Biochemist: How does a small protein grip a surface where greasy side chains lie among charged ones? That is the problem posed by this C4-type zinc ribbon domain-containing protein from the FCB group.

The target sequence is: MKEHAVKEELEHLVILNDIELLIDDLGKGNDAIERELGFDVSRKSDLEEARNRTRDKCNADLLRRYDRIRRKYGRVIAPVFDGVCYGCFQRLPTQLAQENRNEEILSCPHCGRFLYFMR

The starting minibinder is: MKEKDEKLKKLAFKLLEENLKKVPKSDREEVQYNFFAIFLFVERDNFEAEEKRLELLKEFGGGKYYKIYKKAFNKLKKFKEQ

Predicted complex (target, then binder):
């Protein structure tokens, strides 16, 4: 139950993270240039709708934590390889590195990102 | 069951290592993340969602390495479906 539920919640957050980064790219940059090149403003609106629908699927507590991390970083979830958080590239404490079962959503003590243990 | 999941993870890691050799250092973090994402969705048999995710990246300029991701996804999916 725990591992399957964790993976499902992380899938929602990965999709949300992708959408929000794409929206950021459209909003930060070159609105004037985008208009001159004929970019479709409705594409941004479609992304905003997808964002809202995806946020509705996310666990509320996780979403609140996700939003906090997003204020500091673009990516909110980090894979763990050989005891290293691949968000901030710091080595995890030994006890945490040994908890690689993905049965609960753990956070990196250095950067705060959600962890998914690959190895 | 768990043996297959471990073999899937091993294959995903192998594919990542092979493809990182082709990727500039400045892009490796992005490629590593997307390989993790591919593995996550494939592990749960959520193939349709991953296909949609990759097409979204392709459409909006996040798909610089789309061909690499698609090829890796197809290999992992094929392994999982055996």
């Amino acid at each position: 139950m725990k591992e399957h539920a964790v993976k499902e919640e992380l899938e929602h957050l990965v999709i949300l993270n992708d959408i929000e980064l794409l929206i950021d790219d459209l909003g930060k940059g070159n609105d004037a240039i985008e208009r001159e090149l004929g970019f479709d403003v409705s594409r941004k609106s479609d992304l905003e709708e997808a964002r809202n629908r995806t946020r509705d699927k996310c666990n509320a507590d996780l979403l609140r934590r996700y939003d906090r991390i997003r204020r500091k970083y673009g990516r909110v979830i980090a894979p763990v390889f050989d005891g290293v958080c691949y968000g901030c590239f710091q080595r995890l404490p030994t006890q945490l590195a040994q908890e690689n079962r993905n049965e609960e959503i753990l956070s990196c003590p250095h950067c705060g990102r959600f962890l998914y243990f690959m190895r | 069951m768990k043996e297959k999941d471990e073999k899937l993870k091993k294959l995903a890691f192998k594919l990542l290592e092979e493809n990182l050799k082709k990727v500039p250092k400045s892009d490796r973090e992005e490629v590593q993340y997307n390989f993790f994402a591919i593995f996550l969705f494939v592990e749960r048999d959520n193939f349709e969602a991953e296909e949609k995710r990759l097409e979204l990246l392709k459409e909006f300029g996040g798909g610089k390495y789309y061909k690499i991701y698609k090829k890796a996804f197809n290999k992992l999916k094929k392994f999982k479906e055996q």

Structural biologist: It has to cover the nonpolar patches without stranding nearby charges. All the structures and binding changes here are computed, not measured. Substitutions are in the binder, and the residues they contact belong to the target.

Biochemist: Take Y33L with N46Q. Tyr33 rests on target Arg75, and Asn46 hydrogen-bonds to Glu11.

Structural biologist: The pair is predicted to destabilize the complex greatly. No reliable pose emerges, so neither substitution can be blamed individually.

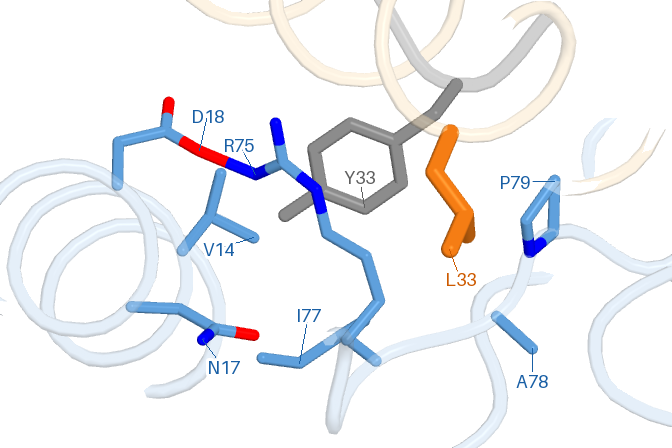
Y33L near target Arg75 and Ile77, with the old side chain gray, the new one orange and target residues blue. Here and below, any dashes link polar atoms that lie close in one sampled model; the description keeps to bonds found in a majority of the models.

Biochemist: What about E43Y, R44T and L57H? Glu43 pairs with target Lys7 and hydrogen-bonds to Tyr116, Arg44 pairs with Glu11, and Leu57 grazes Asp18.

Structural biologist: This is a much poorer predicted binder than the start. Tyr43, Thr44 and His57 hydrogen-bond to Glu3, Glu11 and Asp18 respectively, but that may not repay the lost salt bridges. Binder Lys9 also leaves Met118.

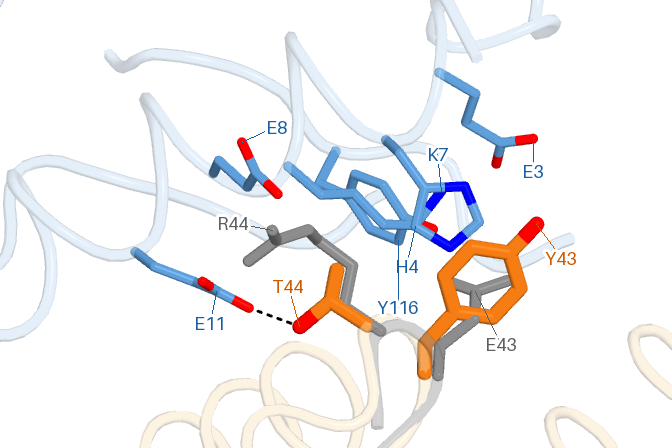
R44T and E43Y beside target Glu3, Lys7 and Glu11.

Biochemist: And L40I with N46M? Leu40 sits against target Lys7, Leu10, Glu11 and Tyr116, while Asn46 bonds to Glu11.

Structural biologist: Predicted binding is far worse, with no dependable placement. Isoleucine branches nearer the backbone and methionine lacks the amide, so either shape or hydrogen bonding could be responsible.

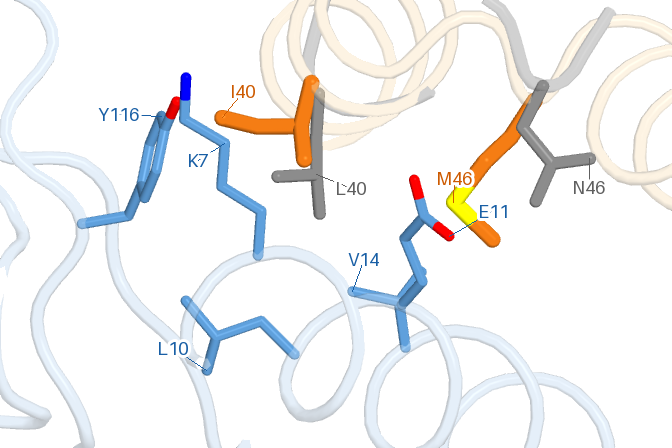
L40I and N46M, laid onto the earlier pose, near target Leu10, Glu11 and Tyr116.

Biochemist: Suppose we combine Y33Q and F41N. Tyr33 meets target Arg75, and Phe41 covers Glu11, Val14 and Ile15.

Structural biologist: That is computed to be highly unfavorable, and the pose is uncertain. Small amides probably cannot cover the surface that the rings do.

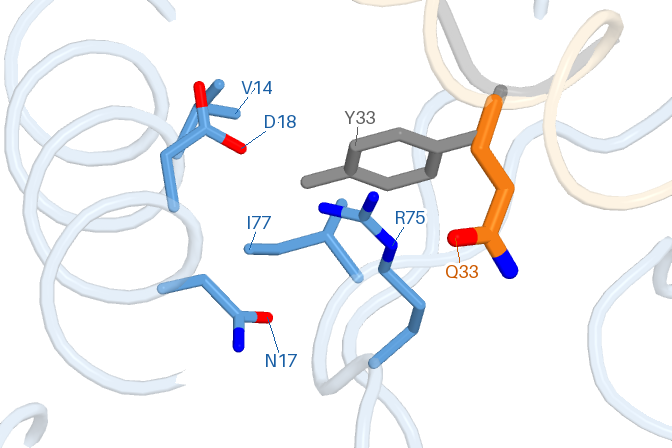
Y33Q, laid onto the earlier pose, near target Arg75 and Ile77.

Biochemist: How about F13M, L40E and F41V? Phe13 touches target Phe81 and Arg119, while Leu40 and Phe41 lie along the helix bearing Leu10 and Val14.

Structural biologist: They are predicted to impair binding severely. Without a trustworthy pose, I can only suspect that a charge at 40 and a smaller side chain at 41 spoil the nonpolar packing.

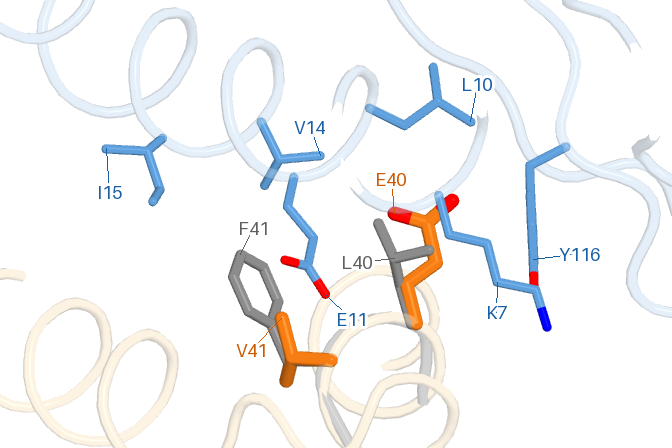
L40E and F41V, laid onto the earlier pose, near target Leu10, Val14 and Ile15.

Biochemist: Consider F41P, E59W and F60W. Phe41 covers target Val14 and Ile15, Glu59 pairs with Arg43, and Phe60 contacts Leu22, Leu26, Arg43 and Leu47.

Structural biologist: The design is predicted to bind far worse and finds no convincing pose. Proline may disrupt the binder's second helix, and the tryptophans may crowd the interface.

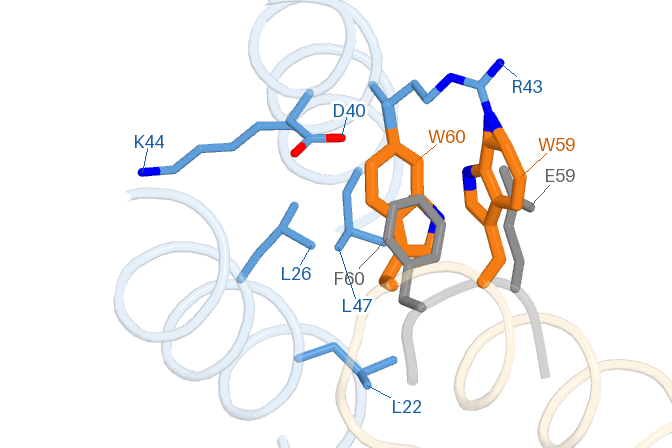
F60W and E59W near target Leu22, Arg43 and Leu47.

Biochemist: What do E29D, L40F and E59G do? Glu29 touches target Phe89, Leu40 lies between Lys7 and Tyr116, and Glu59 pairs with Arg43.

Structural biologist: They are predicted to destabilize the complex strongly. Phe40 reaches Val14 but leaves Lys7, Asp29 only brushes Arg75, and Gly59 forfeits the salt bridge. Binder Phe39 also loses Tyr116, so the larger ring may disturb its neighbor.

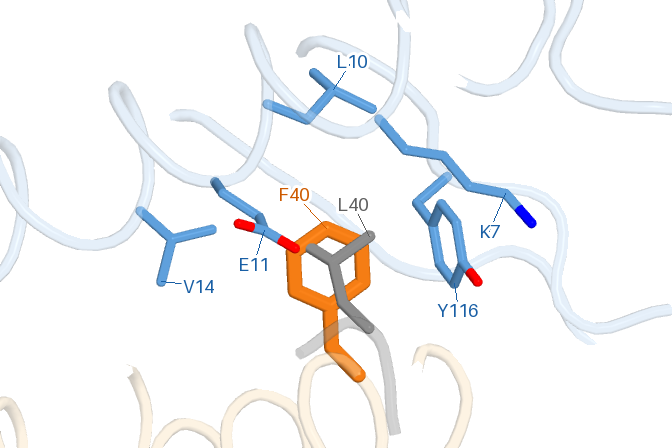
L40F among target Lys7, Leu10, Val14 and Tyr116.

Biochemist: Then E29N with F41Y, where Glu29 meets target Phe89 and Phe41 meets Glu11, Val14 and Ile15?

Structural biologist: Modest as they look, they give a far poorer predicted binder with no credible pose. A hydroxyl may be awkward on that greasy patch, though Asn29 could contribute.

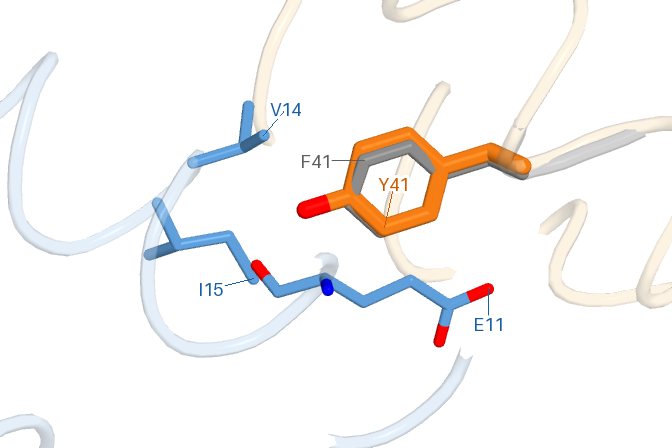
F41Y, laid onto the earlier pose, near target Glu11, Val14 and Ile15.

Biochemist: And L40V, E43W and F60K? Leu40 and Glu43 both contact target Lys7 and Tyr116, and Phe60 lies among Leu22, Leu26, Arg43 and Leu47.

Structural biologist: The combination is computed to be very unfavorable, and its placement is unresolved. Plausibly, valine is too short, tryptophan cannot pair with Lys7, and lysine suits neither the leucines nor Arg43.

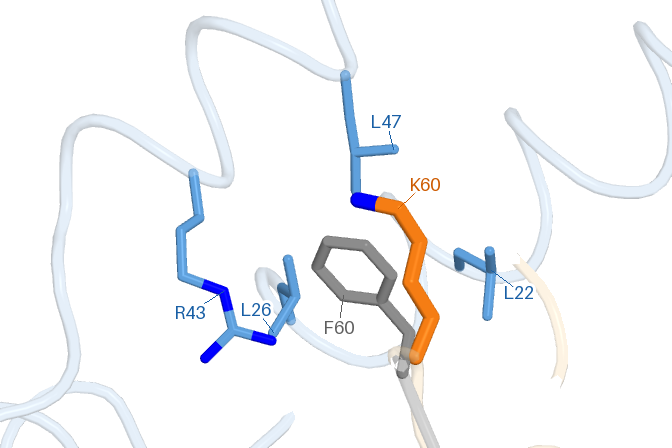
F60K, laid onto the earlier pose, near target Leu22, Leu26, Arg43 and Leu47.

Biochemist: Take N34E, L40R and F60L. Asn34 skims target Arg75, Leu40 packs against Leu10 and Tyr116, and Phe60 occupies the leucine patch.

Structural biologist: Binding is predicted to be much worse. The binder shifts, with Arg40 pairing with Asp18, Leu60 meeting Asp25 and Leu26, and Glu34 holding no lasting contact. The new salt bridge seems not to compensate for the displaced packing.

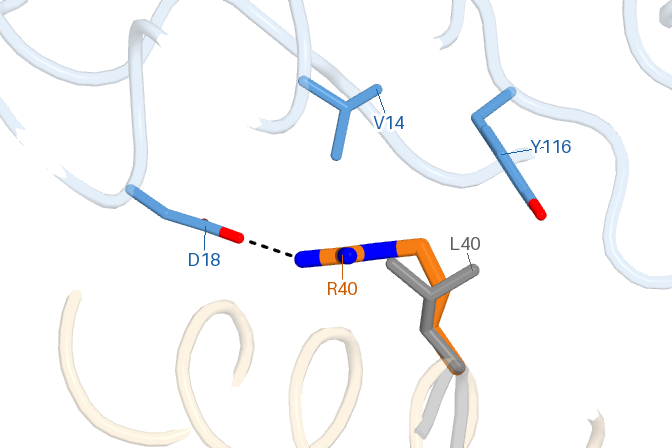
L40R near target Val14, Asp18 and Tyr116, with the old binder laid onto the new pose.

Biochemist: What about D5E with Y33W? Asp5 has no persistent partner, and Tyr33 rests on target Arg75.

Structural biologist: The pair is predicted to improve binding and becomes the running best. Trp33 spans Val14, Asn17, Arg75 and Ile77 and hydrogen-bonds to Asp18. Glu5 pairs with Lys7, though near Glu3. Binder Glu29 also gains a salt bridge to Arg113, and Gln32 a hydrogen bond to the Tyr86 backbone. The indole's broad face and NH may help, but neither substitution is isolated.

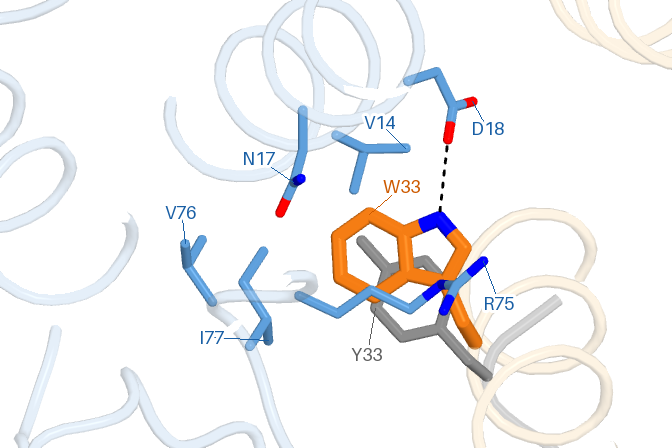
Y33W among target Val14, Asn17, Asp18, Arg75 and Ile77.

Biochemist: On that background, what of E30M, F39W and R44E? Glu30 touches target Arg75, Phe39 touches Tyr116 and Met118, and Arg44 pairs with Glu11.

Structural biologist: They are predicted to impair binding greatly. Met30 loses contact, and Trp39 trades Tyr116 for Phe81. Glu44 pairs with Lys7 and bonds to Tyr116, but sits near Glu11. The altered packing at 39 may matter, as may the lost contacts of binder Lys9, Glu29 and Gln32.

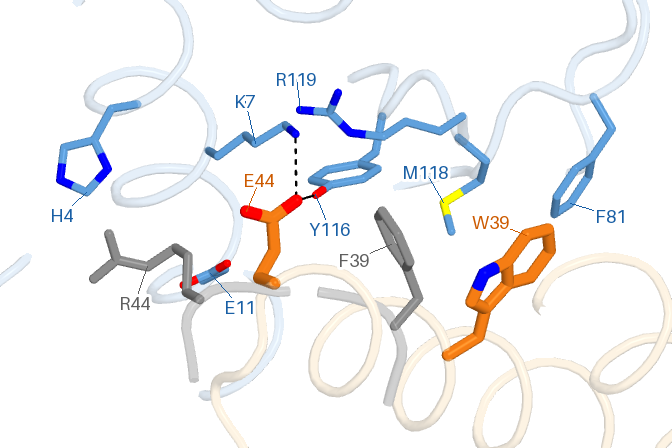
R44E and F39W near target Lys7, Glu11, Phe81 and Tyr116.

Biochemist: And K9A, W33Y and E59K? Lys9 touches target Met118 and bonds to the Phe117 backbone, Trp33 reaches from Val14 to Arg75, and Glu59 pairs with Arg43.

Structural biologist: Predicted binding is essentially unchanged, and the running best stays. Ala9 keeps Met118, Tyr33 retains only Arg75, and Lys59 has no steady partner. Those losses don't explain the tie. New packing by binder Gln32 and Arg53 may offset them, but Trp33 looks dispensable here.

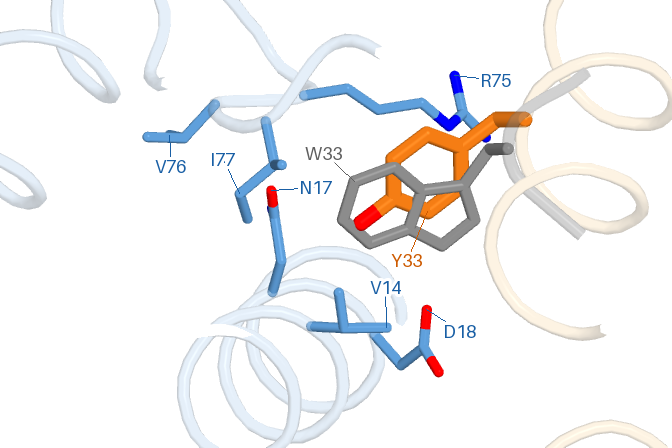
W33Y near target Val14, Asp18 and Arg75.

Biochemist: How do E5R, F41Y and L57M fare? Glu5 pairs with target Lys7, Phe41 covers Glu11, Val14 and Ile15, and Leu57 touches Asp18.

Structural biologist: They make a much poorer predicted binder, in a shifted pose. Arg5 lies near the like-charged Lys7, and Met57 just grazes Leu22. Tyr41 keeps Ile15 and bonds to Asp18, which binder Trp33 no longer does. The hydroxyl may draw the ring off its patch.

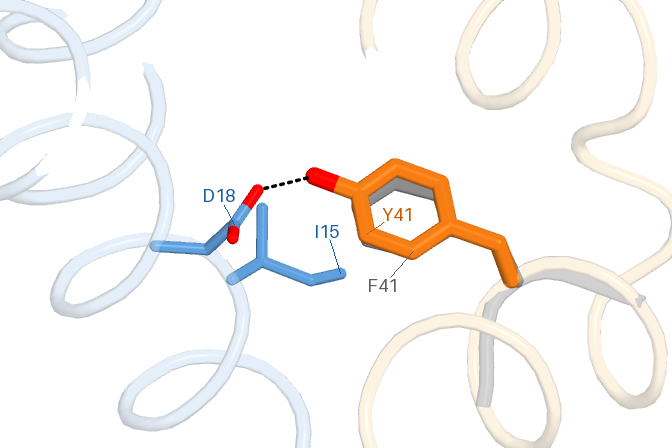
F41Y beside target Ile15 and Asp18, with the old binder laid onto the new pose.

Biochemist: Consider F13M, E30D and K71D. Phe13 contacts target Phe81 and Arg119, Glu30 contacts Arg75, and Lys71 has no stable contact.

Structural biologist: This design is predicted to bind worse than the running best. Met13 touches only Phe81, Asp30 pairs with Arg75, and Asp71 stays unengaged. Binder Glu29 loses Arg113. Thinner packing around 13 might contribute, but the cause is unclear.

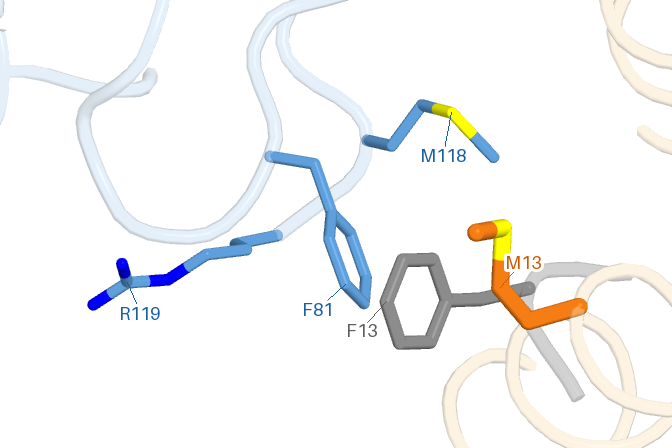
F13M near target Phe81, Met118 and Arg119.

Biochemist: What about K9A, F13M and R44D? Lys9 meets target Phe117 and Met118, Phe13 meets Phe81 and Arg119, and Arg44 pairs with Glu11.

Structural biologist: Together they are predicted to stabilize the complex, and this becomes the running best. Ala9 keeps Met118, while Met13 now reaches Phe81, Tyr86 and Met118, perhaps using room that lysine vacates. Asp44 hydrogen-bonds to His4, though it is near Glu11. That broader packing and new bond may outweigh the lost salt bridges, but no single substitution can take credit.

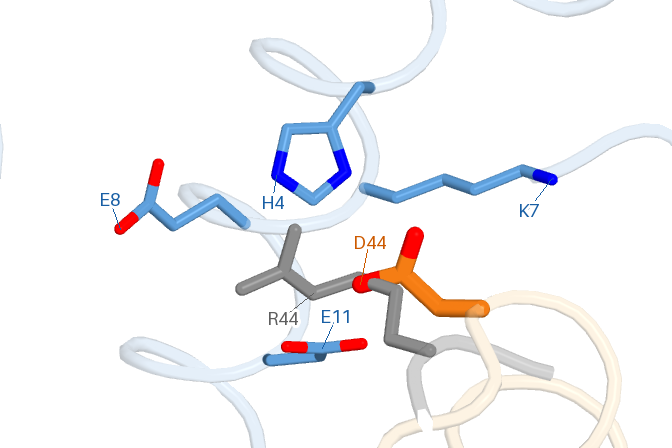
R44D beside target His4, Lys7 and Glu11.

Biochemist: From there, K2R, A9I and L56V? Lys2 lies near target Arg101, Ala9 touches Met118, and Leu56 touches Leu22.

Structural biologist: The change is computed to be about neutral, so it is not carried forward. Arg2 has no steady contact, Ile9 moves to Arg119, Val56 scarcely reaches Leu22, and binder Met13 loses Tyr86. Reduced charge repulsion may balance the lost packing.

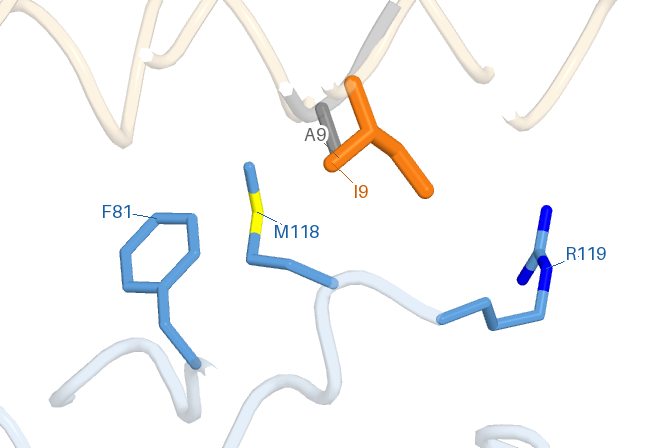
A9I near target Phe81, Met118 and Arg119.

Biochemist: Which design is best overall?

Structural biologist: The one carrying D5E, K9A, F13M, Y33W and R44D. It is a far better predicted binder than the start, with a confidently modelled interface.

Its sequence is: MKEKEEKLAKLAMKLLEENLKKVPKSDREEVQWNFFAIFLFVEDDNFEAEEKRLELLKEFGGGKYYKIYKKAFNKLKKFKEQ

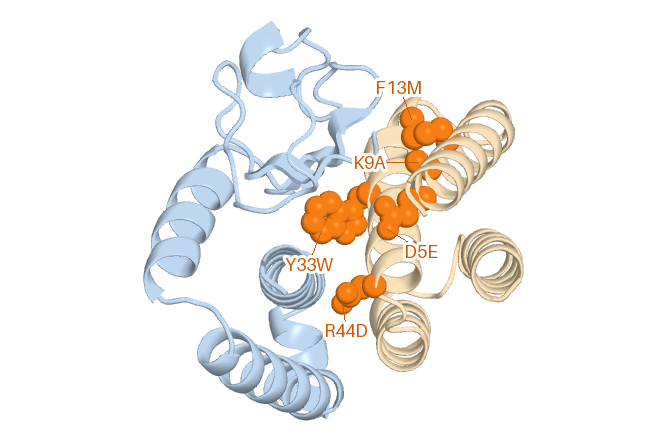
The whole final complex, with the target pale blue, the binder pale orange and side chains that differ from the start as orange spheres.

Biochemist: So what does this target want from a binder?

Structural biologist: The predictions favor a nonpolar core on the binder's second helix, with Phe36, Phe39, Leu40 and Phe41 covering target Leu10, Val14, Ile15, Ile77, Pro79, Tyr116 and Met118. Phe60 adds a ring against Leu22 and Leu47. They also favor an aromatic at 33, with tryptophan reaching furthest, and a small residue at 9 alongside methionine at 13.

Around that core, they favor binder Glu43 pairing with target Lys7, Asn46 bonding to Glu11, and Arg53 pairing with Asp18. Position 44 can hold arginine or, in the final combination, aspartate.

They disfavor resizing or adding polarity at 40, 41 and 60, since every design that alters one is a far poorer predicted binder, although always alongside other substitutions. New salt bridges or hydrogen bonds do not appear to make up for disturbing that packing.